# Nanobody recognition of a MafI family immunity protein

An aspartate, set in a loop just after consecutive glutamates, marks the site studied here on a MafI family immunity protein from Enterobacteriaceae. The binder is a nanobody. All structures and binding changes are computed from predicted interfaces rather than measured.

Target: MREGIKTFGARFAGRVNAEKLRFAIEYVDFGESGLAFETICDYIVEEDAPISEEEYRLAVEIFNDYGGKWGGFSIEHMKALIVKEGGSAL

Starting nanobody: QVQLVESGGGLVQPGGSLRLSCAASGFTFSTYSFNWYRQVPGQGLEWVTSIGRKGSLFYADSVKGRFTVSRDNPKSTVSLQMNSLKPEDTGVYYCMARTYLRGYIEHWGQGTQVTVSS

The two are predicted to dock like this:
Amino acid sequence: MREGIKTFGARFAGRVNAEKLRFAIEYVDFGESGLAFETICDYIVEEDAPISEEEYRLAVEIFNDYGGKWGGFSIEHMKALIVKEGGSAL
Amino acid sequence: QVQLVESGGGLVQPGGSLRLSCAASGFTFSTYSFNWYRQVPGQGLEWVTSIGRKGSLFYADSVKGRFTVSRDNPKSTVSLQMNSLKPEDTGVYYCMARTYLRGYIEHWGQGTQVTVSS
Repeated sequence: MREGIKTFGARFAGRVNAEKLRFAIEYVDFGESGLAFETICDYIVEEDAPISEEEYRLAVEIFNDYGGKWGGFSIEHMKALIVKEGGSAL
Repeated sequence: QVQLVESGGGLVQPGGSLRLSCAASGFTFSTYSFNWYRQVPGQGLEWVTSIGRKGSLFYADSVKGRFTVSRDNPKSTVSLQMNSLKPEDTGVYYCMARTYLRGYIEHWGQGTQVTVSS
């Protein structure tokens, strides 16, 4: 789970402010993986960062793995951020 | 009535530039993020760029460094500056606005033709 959240967060390098992202990922190292995930999702939403369907699916998996306790507000918004890069979006 | 109207398309030679504009009305502009998509002949609809509600900028790899998206909230317009145009950029360019705030809502313009040809 810790590595899954770090790997998830790392995908957004270049789409989310790098300093904010590094700060959020550091929560994993202090045993605050739920907070880390929620913070990463909040940053994605705050910036309206485009995400892939795969990235959305990963976020939902992590959300469900934490019993739906972390990141719920942002997960709903993130569905509205899905794009298909380099191909058909419809 | 909601409206998105694209303009600024045309015919340009490779290496040239065009500036597209998207004029929005009928909704609260500042609460929407904006996207440019293009329909390339023989291919599906392709995401080009996004600009967030707070001005964050995102580009597809194929246009990064050549295209610049911007928004002017007071004027309710989004612009796409397209430089170093290639024949592969030929297509119909659509402005799309979307928001989550009151549930998921998206609005599409009717498109403007960009043709890059010798």

Numbering is sequential along each chain, not by antibody convention. Initially, nanobody CDR2 faces the target's acidic E46, E47 and D48, while CDR3 rests against the helix spanning target E76 to L81. Every mutation is in the nanobody, and each trial is compared with the working design, the best so far.

## 1. Y100->L

Y100 in CDR3 lies against target E76, H77 and A80. With Y100->L, predicted binding is much weaker. No reliable pose emerges, perhaps because leucine cannot cover the helix as a flat ring does.

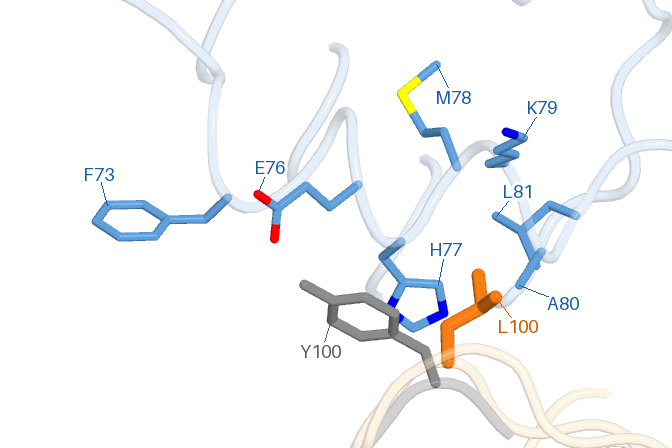
Y100->L overlaid on the earlier pose near target E76, H77 and A80, with the old side chain gray, the new orange and target residues blue. Each close-up shows one of several predicted models, with close polar atoms joined by dashes; the discussion ignores those that don't recur across predictions.

## 2. S50->R

S50 in CDR2 only grazes target P50. S50->R makes predicted binding far weaker and leaves the pose uncertain. Despite the nearby acids, there is probably too little room for arginine.

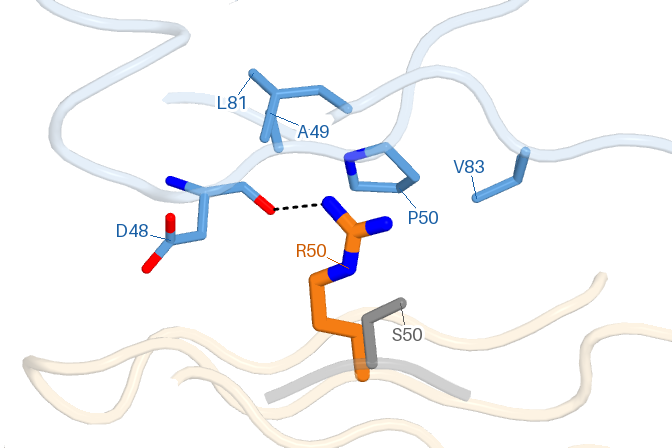
S50->R near target D48, A49 and P50.

## 3. S56->Y and Y100->R

S56->Y replaces a CDR2 hydrogen bond partner of target E47, while Y100->R removes the ring on the target helix. Predicted binding is much weaker, with no dependable pose. Either loss could be responsible.

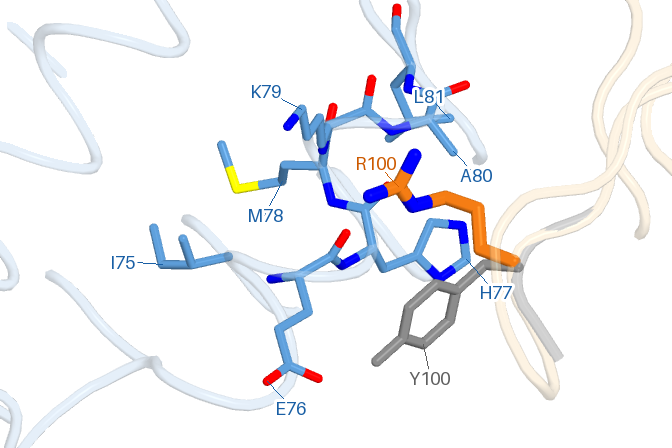
Y100->R overlaid on the earlier pose near target E76, H77 and A80.

## 4. R98->D

R98 in CDR3 hydrogen bonds to the backbone of target A80, L81 and I82. After R98->D, predicted binding is far weaker and the complex has no clear arrangement. Carbonyls at a helix end favor hydrogen bond donors, so a negative carboxylate is probably a poor match.

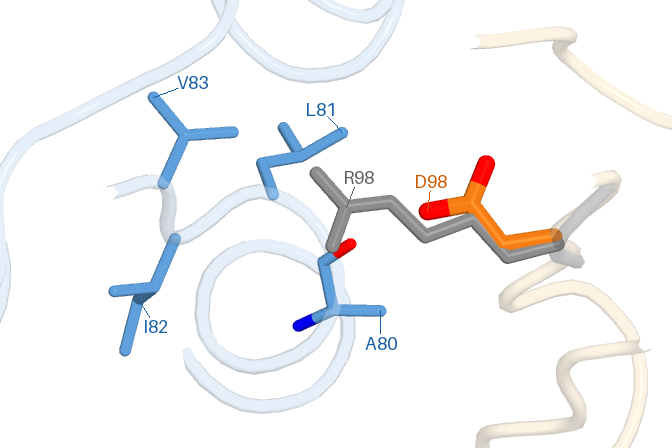
R98->D overlaid on the earlier pose near target A80, L81 and I82.

## 5. S33->N and F58->L

S33 in CDR1 touches target D48, and F58 in CDR2 covers target R15 and E47 through P50. Together, S33->N and F58->L give much weaker predicted binding and an unresolved pose. Losing the broad ring is a plausible cause, though asparagine may also crowd D48.

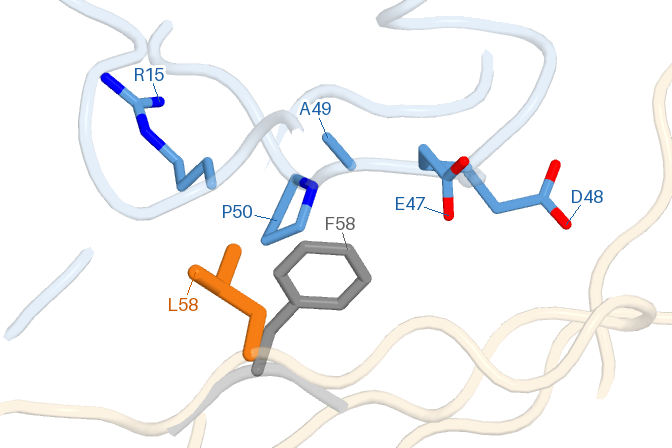
F58->L overlaid on the earlier pose near target R15 and E47 through P50.

## 6. L57->T and Y100->F

L57->T alters a CDR2 residue with no steady target contact, and Y100->F removes the hydroxyl from the ring on the helix. Predicted binding is about the same, so neither is kept.

The pose shifts, placing F100 against target V45, H77, A80 and L81. Nanobody S33 gains a hydrogen bond to D48, while R53 loses its backbone bond and packing there and its bond to V45. These changes may offset each other.

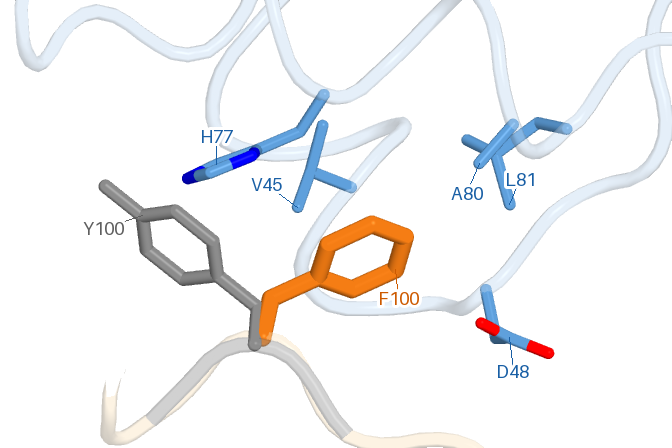
Y100->F near target V45, H77, A80 and L81, with the old binder overlaid on the new pose.

## 7. S50->T and G52->Q

S50->T and G52->Q enlarge CDR2 residues that brush the target, S50 at P50 and G52 at E47 and D48. The pair is predicted to bind far more weakly. No pose is well supported, suggesting crowding at one or both positions.

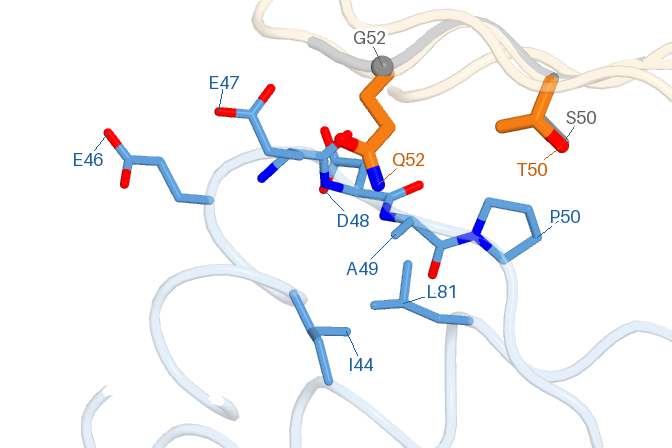
G52->Q and S50->T overlaid on the earlier pose near target E47, D48 and P50.

## 8. R98->K and Y104->V

R98->K changes the donor at the target helix's end, and Y104->V shrinks a CDR3 residue resting on target A80. Predicted binding is stronger, and both mutations enter the working design.

K98 still bonds to the A80 backbone, and V104 still touches A80. Framework W47 gains a backbone hydrogen bond with target K84, while nanobody K54 loses packing on E46. Smaller side chains may let the framework settle closer, but neither mutation can be credited alone.

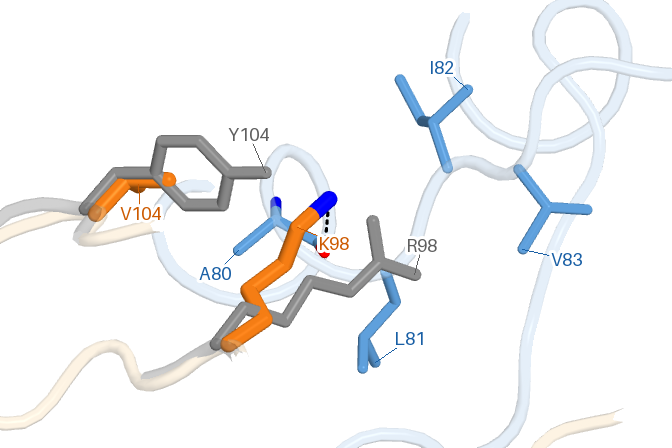
R98->K and Y104->V near target A80, L81 and I82.

## 9. Y100->R and V104->Y

Y100->R replaces the ring on target E76 and H77, and V104->Y restores tyrosine beside target A80. Much weaker predicted binding follows, without a settled pose. Since the starting design accommodates Y104, arginine is the likelier cause.

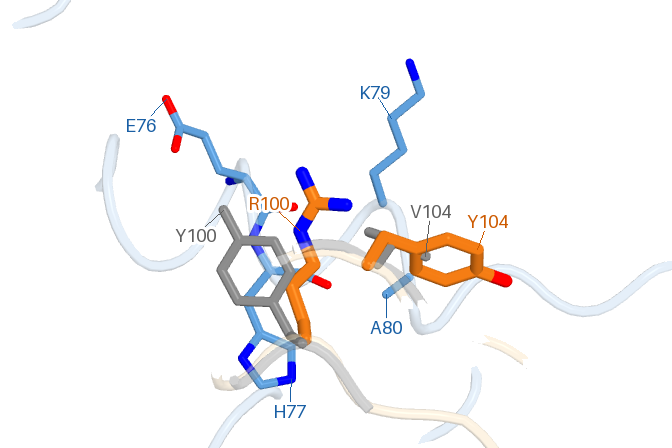
Y100->R and V104->Y overlaid on the earlier pose near target E76, H77 and A80.

## 10. S56->A and F58->P

S56->A removes the hydroxyl bonded to target E47, and F58->P removes the ring over target R15 and D48 through P50. Predicted binding is far weaker. The pose is undefined, and proline may distort the strand on top of the lost contacts.

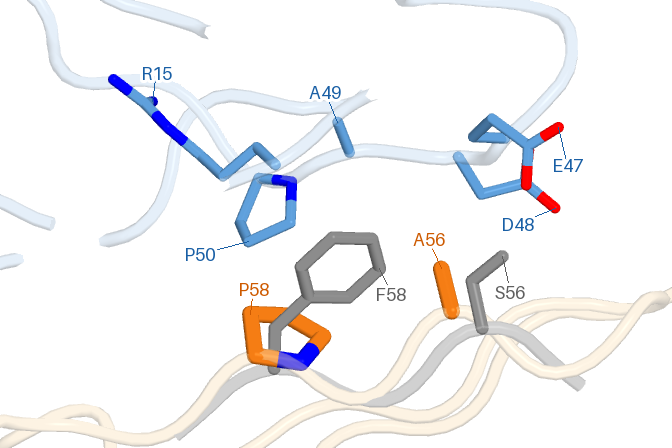
F58->P and S56->A overlaid on the earlier pose near target R15, E47 and P50.

## 11. R53->H

R53 in CDR2 forms a salt bridge and a backbone hydrogen bond with target D48, and also bonds to the V45 backbone. R53->H alone makes predicted binding much weaker, with no trustworthy pose. Histidine, shorter and mostly neutral, probably cannot supply arginine's reach and charge.

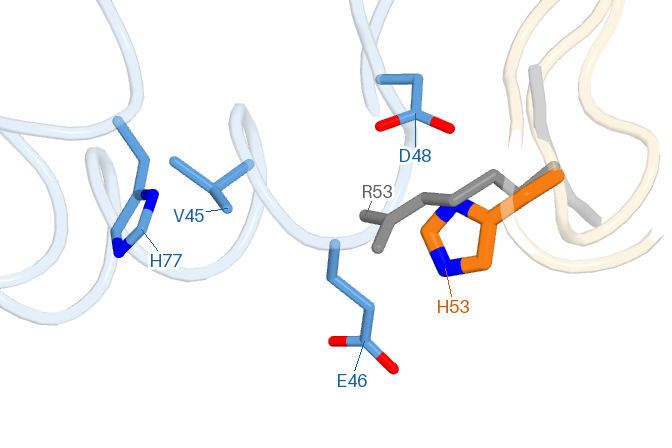
R53->H near target V45, E46 and D48.

## 12. K54->I and F58->V

K54 in CDR2 forms a salt bridge with target E46, and F58 covers the adjoining loop. With K54->I and F58->V, predicted binding is far weaker and placement uncertain. The loss of charge, of ring surface or of both could explain this.

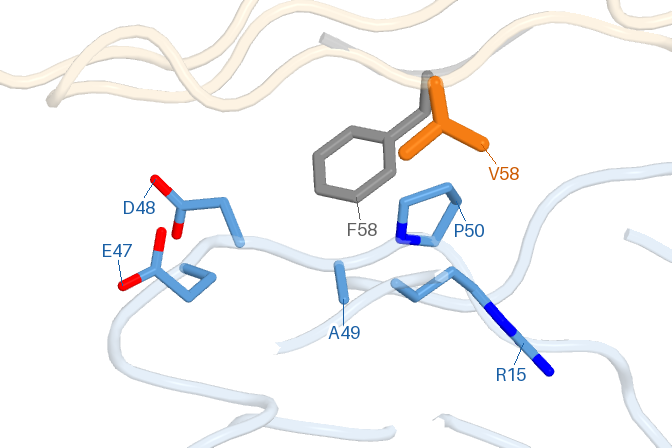
F58->V overlaid on the earlier pose near target R15, D48 and P50.

## 13. K54->P and F58->L

K54->P and F58->L replace the same salt bridge partner and loop-covering ring. Predicted binding is again much weaker, and no convincing pose appears. Leucine retains more bulk than valine, but proline may strain the CDR2 turn and mask any benefit.

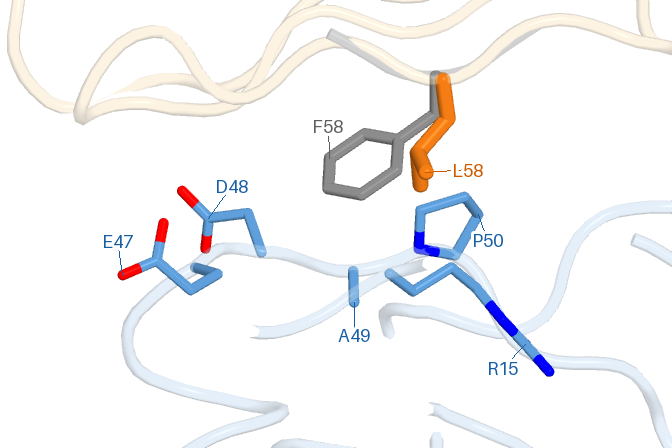
F58->L overlaid on the earlier pose near target R15, D48 and P50.

## 14. G52->I and F58->Y

G52->I adds bulk where glycine skims target E47 and D48, while F58->Y adds a hydroxyl to the ring over the loop. The result is far weaker predicted binding, with no firm pose. Because the ring survives, crowding at position 52 seems likelier, although the hydroxyl could contribute.

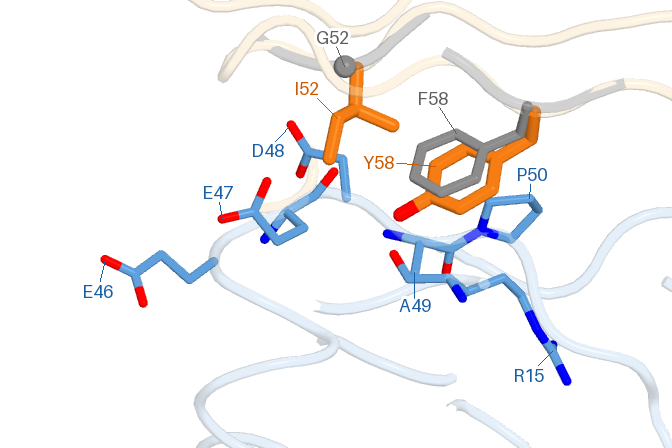
F58->Y and G52->I overlaid on the earlier pose near target R15, E47 and D48.

## 15. L57->T

L57, which makes no lasting target contact, now undergoes L57->T alone. Predicted binding is stronger, and the mutation is carried forward. T57 makes no lasting contact either, so the interface does not explain the gain. Its earlier pairing with Y100->F, in a different background, may have hidden a benefit.

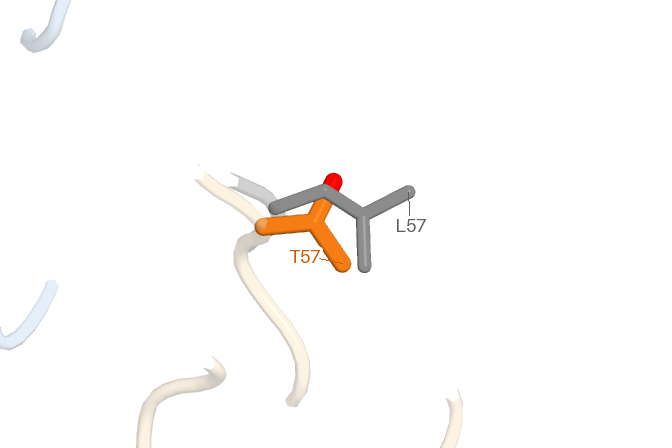
L57->T, with no target residue close enough to be drawn.

## 16. K98->N and G103->Y

K98->N shortens a residue now bonded to the backbone of target A80 and I82, and G103->Y enlarges a CDR3 position without steady target contact. This variant has stronger predicted binding and becomes the working design.

N98 keeps the A80 bond, suggesting that a neutral donor suffices, while Y103 makes no steady contact. Nanobody S33 gains a hydrogen bond to target D48, framework Y37 packs against K84, and framework L45 forms a backbone bond with G86. Either mutation might encourage this wider fit.

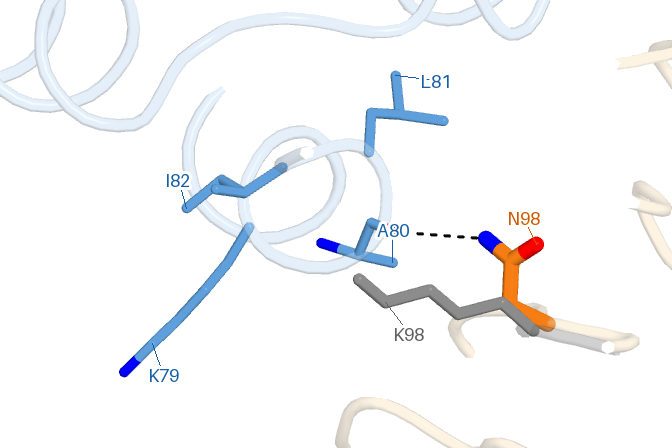
K98->N near target K79, A80, L81 and I82.

## 17. V104->W

V104 sits against target K79 and A80. V104->W leaves predicted binding much weaker.

W104 reaches H77, A80 and L81 in a shifted pose. Some contacts appear, including nanobody W47 against target E85, but Y37 loses K84 and L45 loses its bond with G86. The large indole probably pushes the framework out of place.

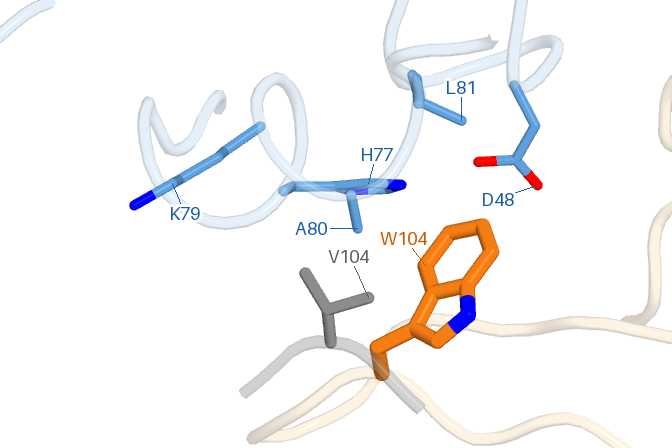
V104->W near target H77, K79, A80 and L81.

## 18. N98->R and Y100->L

N98->R replaces the amide bonded to target A80. Y100->L removes a ring that now contacts target F73, E76 and H77 and hydrogen bonds to E76. Predicted binding is weaker.

The pose moves, leaving R98 merely touching A80 and L100 only H77. Nanobody L101 gains a backbone bond to H77, but K54 approaches the like-charged target K20, and the S33 bond to D48 and Y37 contacts with K84 disappear. Leucine is the likelier cause, given the first trial, though arginine may contribute.

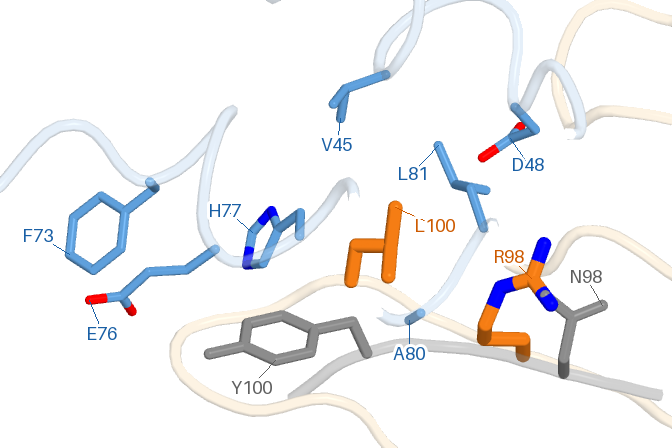
Y100->L and N98->R near target F73, E76, H77 and A80.

## What the target favors

The best design comes from trial 16 and carries L57->T, R98->N, G103->Y and Y104->V. Its modelled interface is confident, and its predicted binding is far stronger than at the start.

Final nanobody: QVQLVESGGGLVQPGGSLRLSCAASGFTFSTYSFNWYRQVPGQGLEWVTSIGRKGSTFYADSVKGRFTVSRDNPKSTVSLQMNSLKPEDTGVYYCMANTYLRYVIEHWGQGTQVTVSS

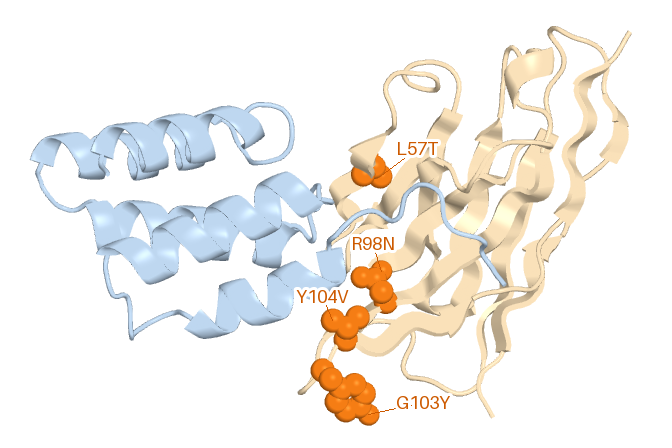
The final complex, with the target pale blue, the nanobody pale orange and side chains differing from the start as orange spheres.

At the target's acidic stretch, the predictions favor nanobody R53 against D48, K54 against E46, small hydroxyls at 33 and 56, and F58 over the loop. Of these, only R53 is tested alone. Positions 50 and 52 appear to need small residues.

Along the target helix, they favor an aromatic ring at nanobody position 100, a hydrogen bond donor at 98 and a compact residue at 104. Framework Y37, L45, W47, Y94 and W108 extend the interface along target V83 to A89, with nanobody E106 pairing with target K84. Away from the contacts, T57 is favored, while Y103's own contribution is unresolved.

The predictions argue against aspartate at 98, histidine at 53, leucine or arginine at 100, tryptophan at 104 and added bulk where CDR2 lies close to the target loop.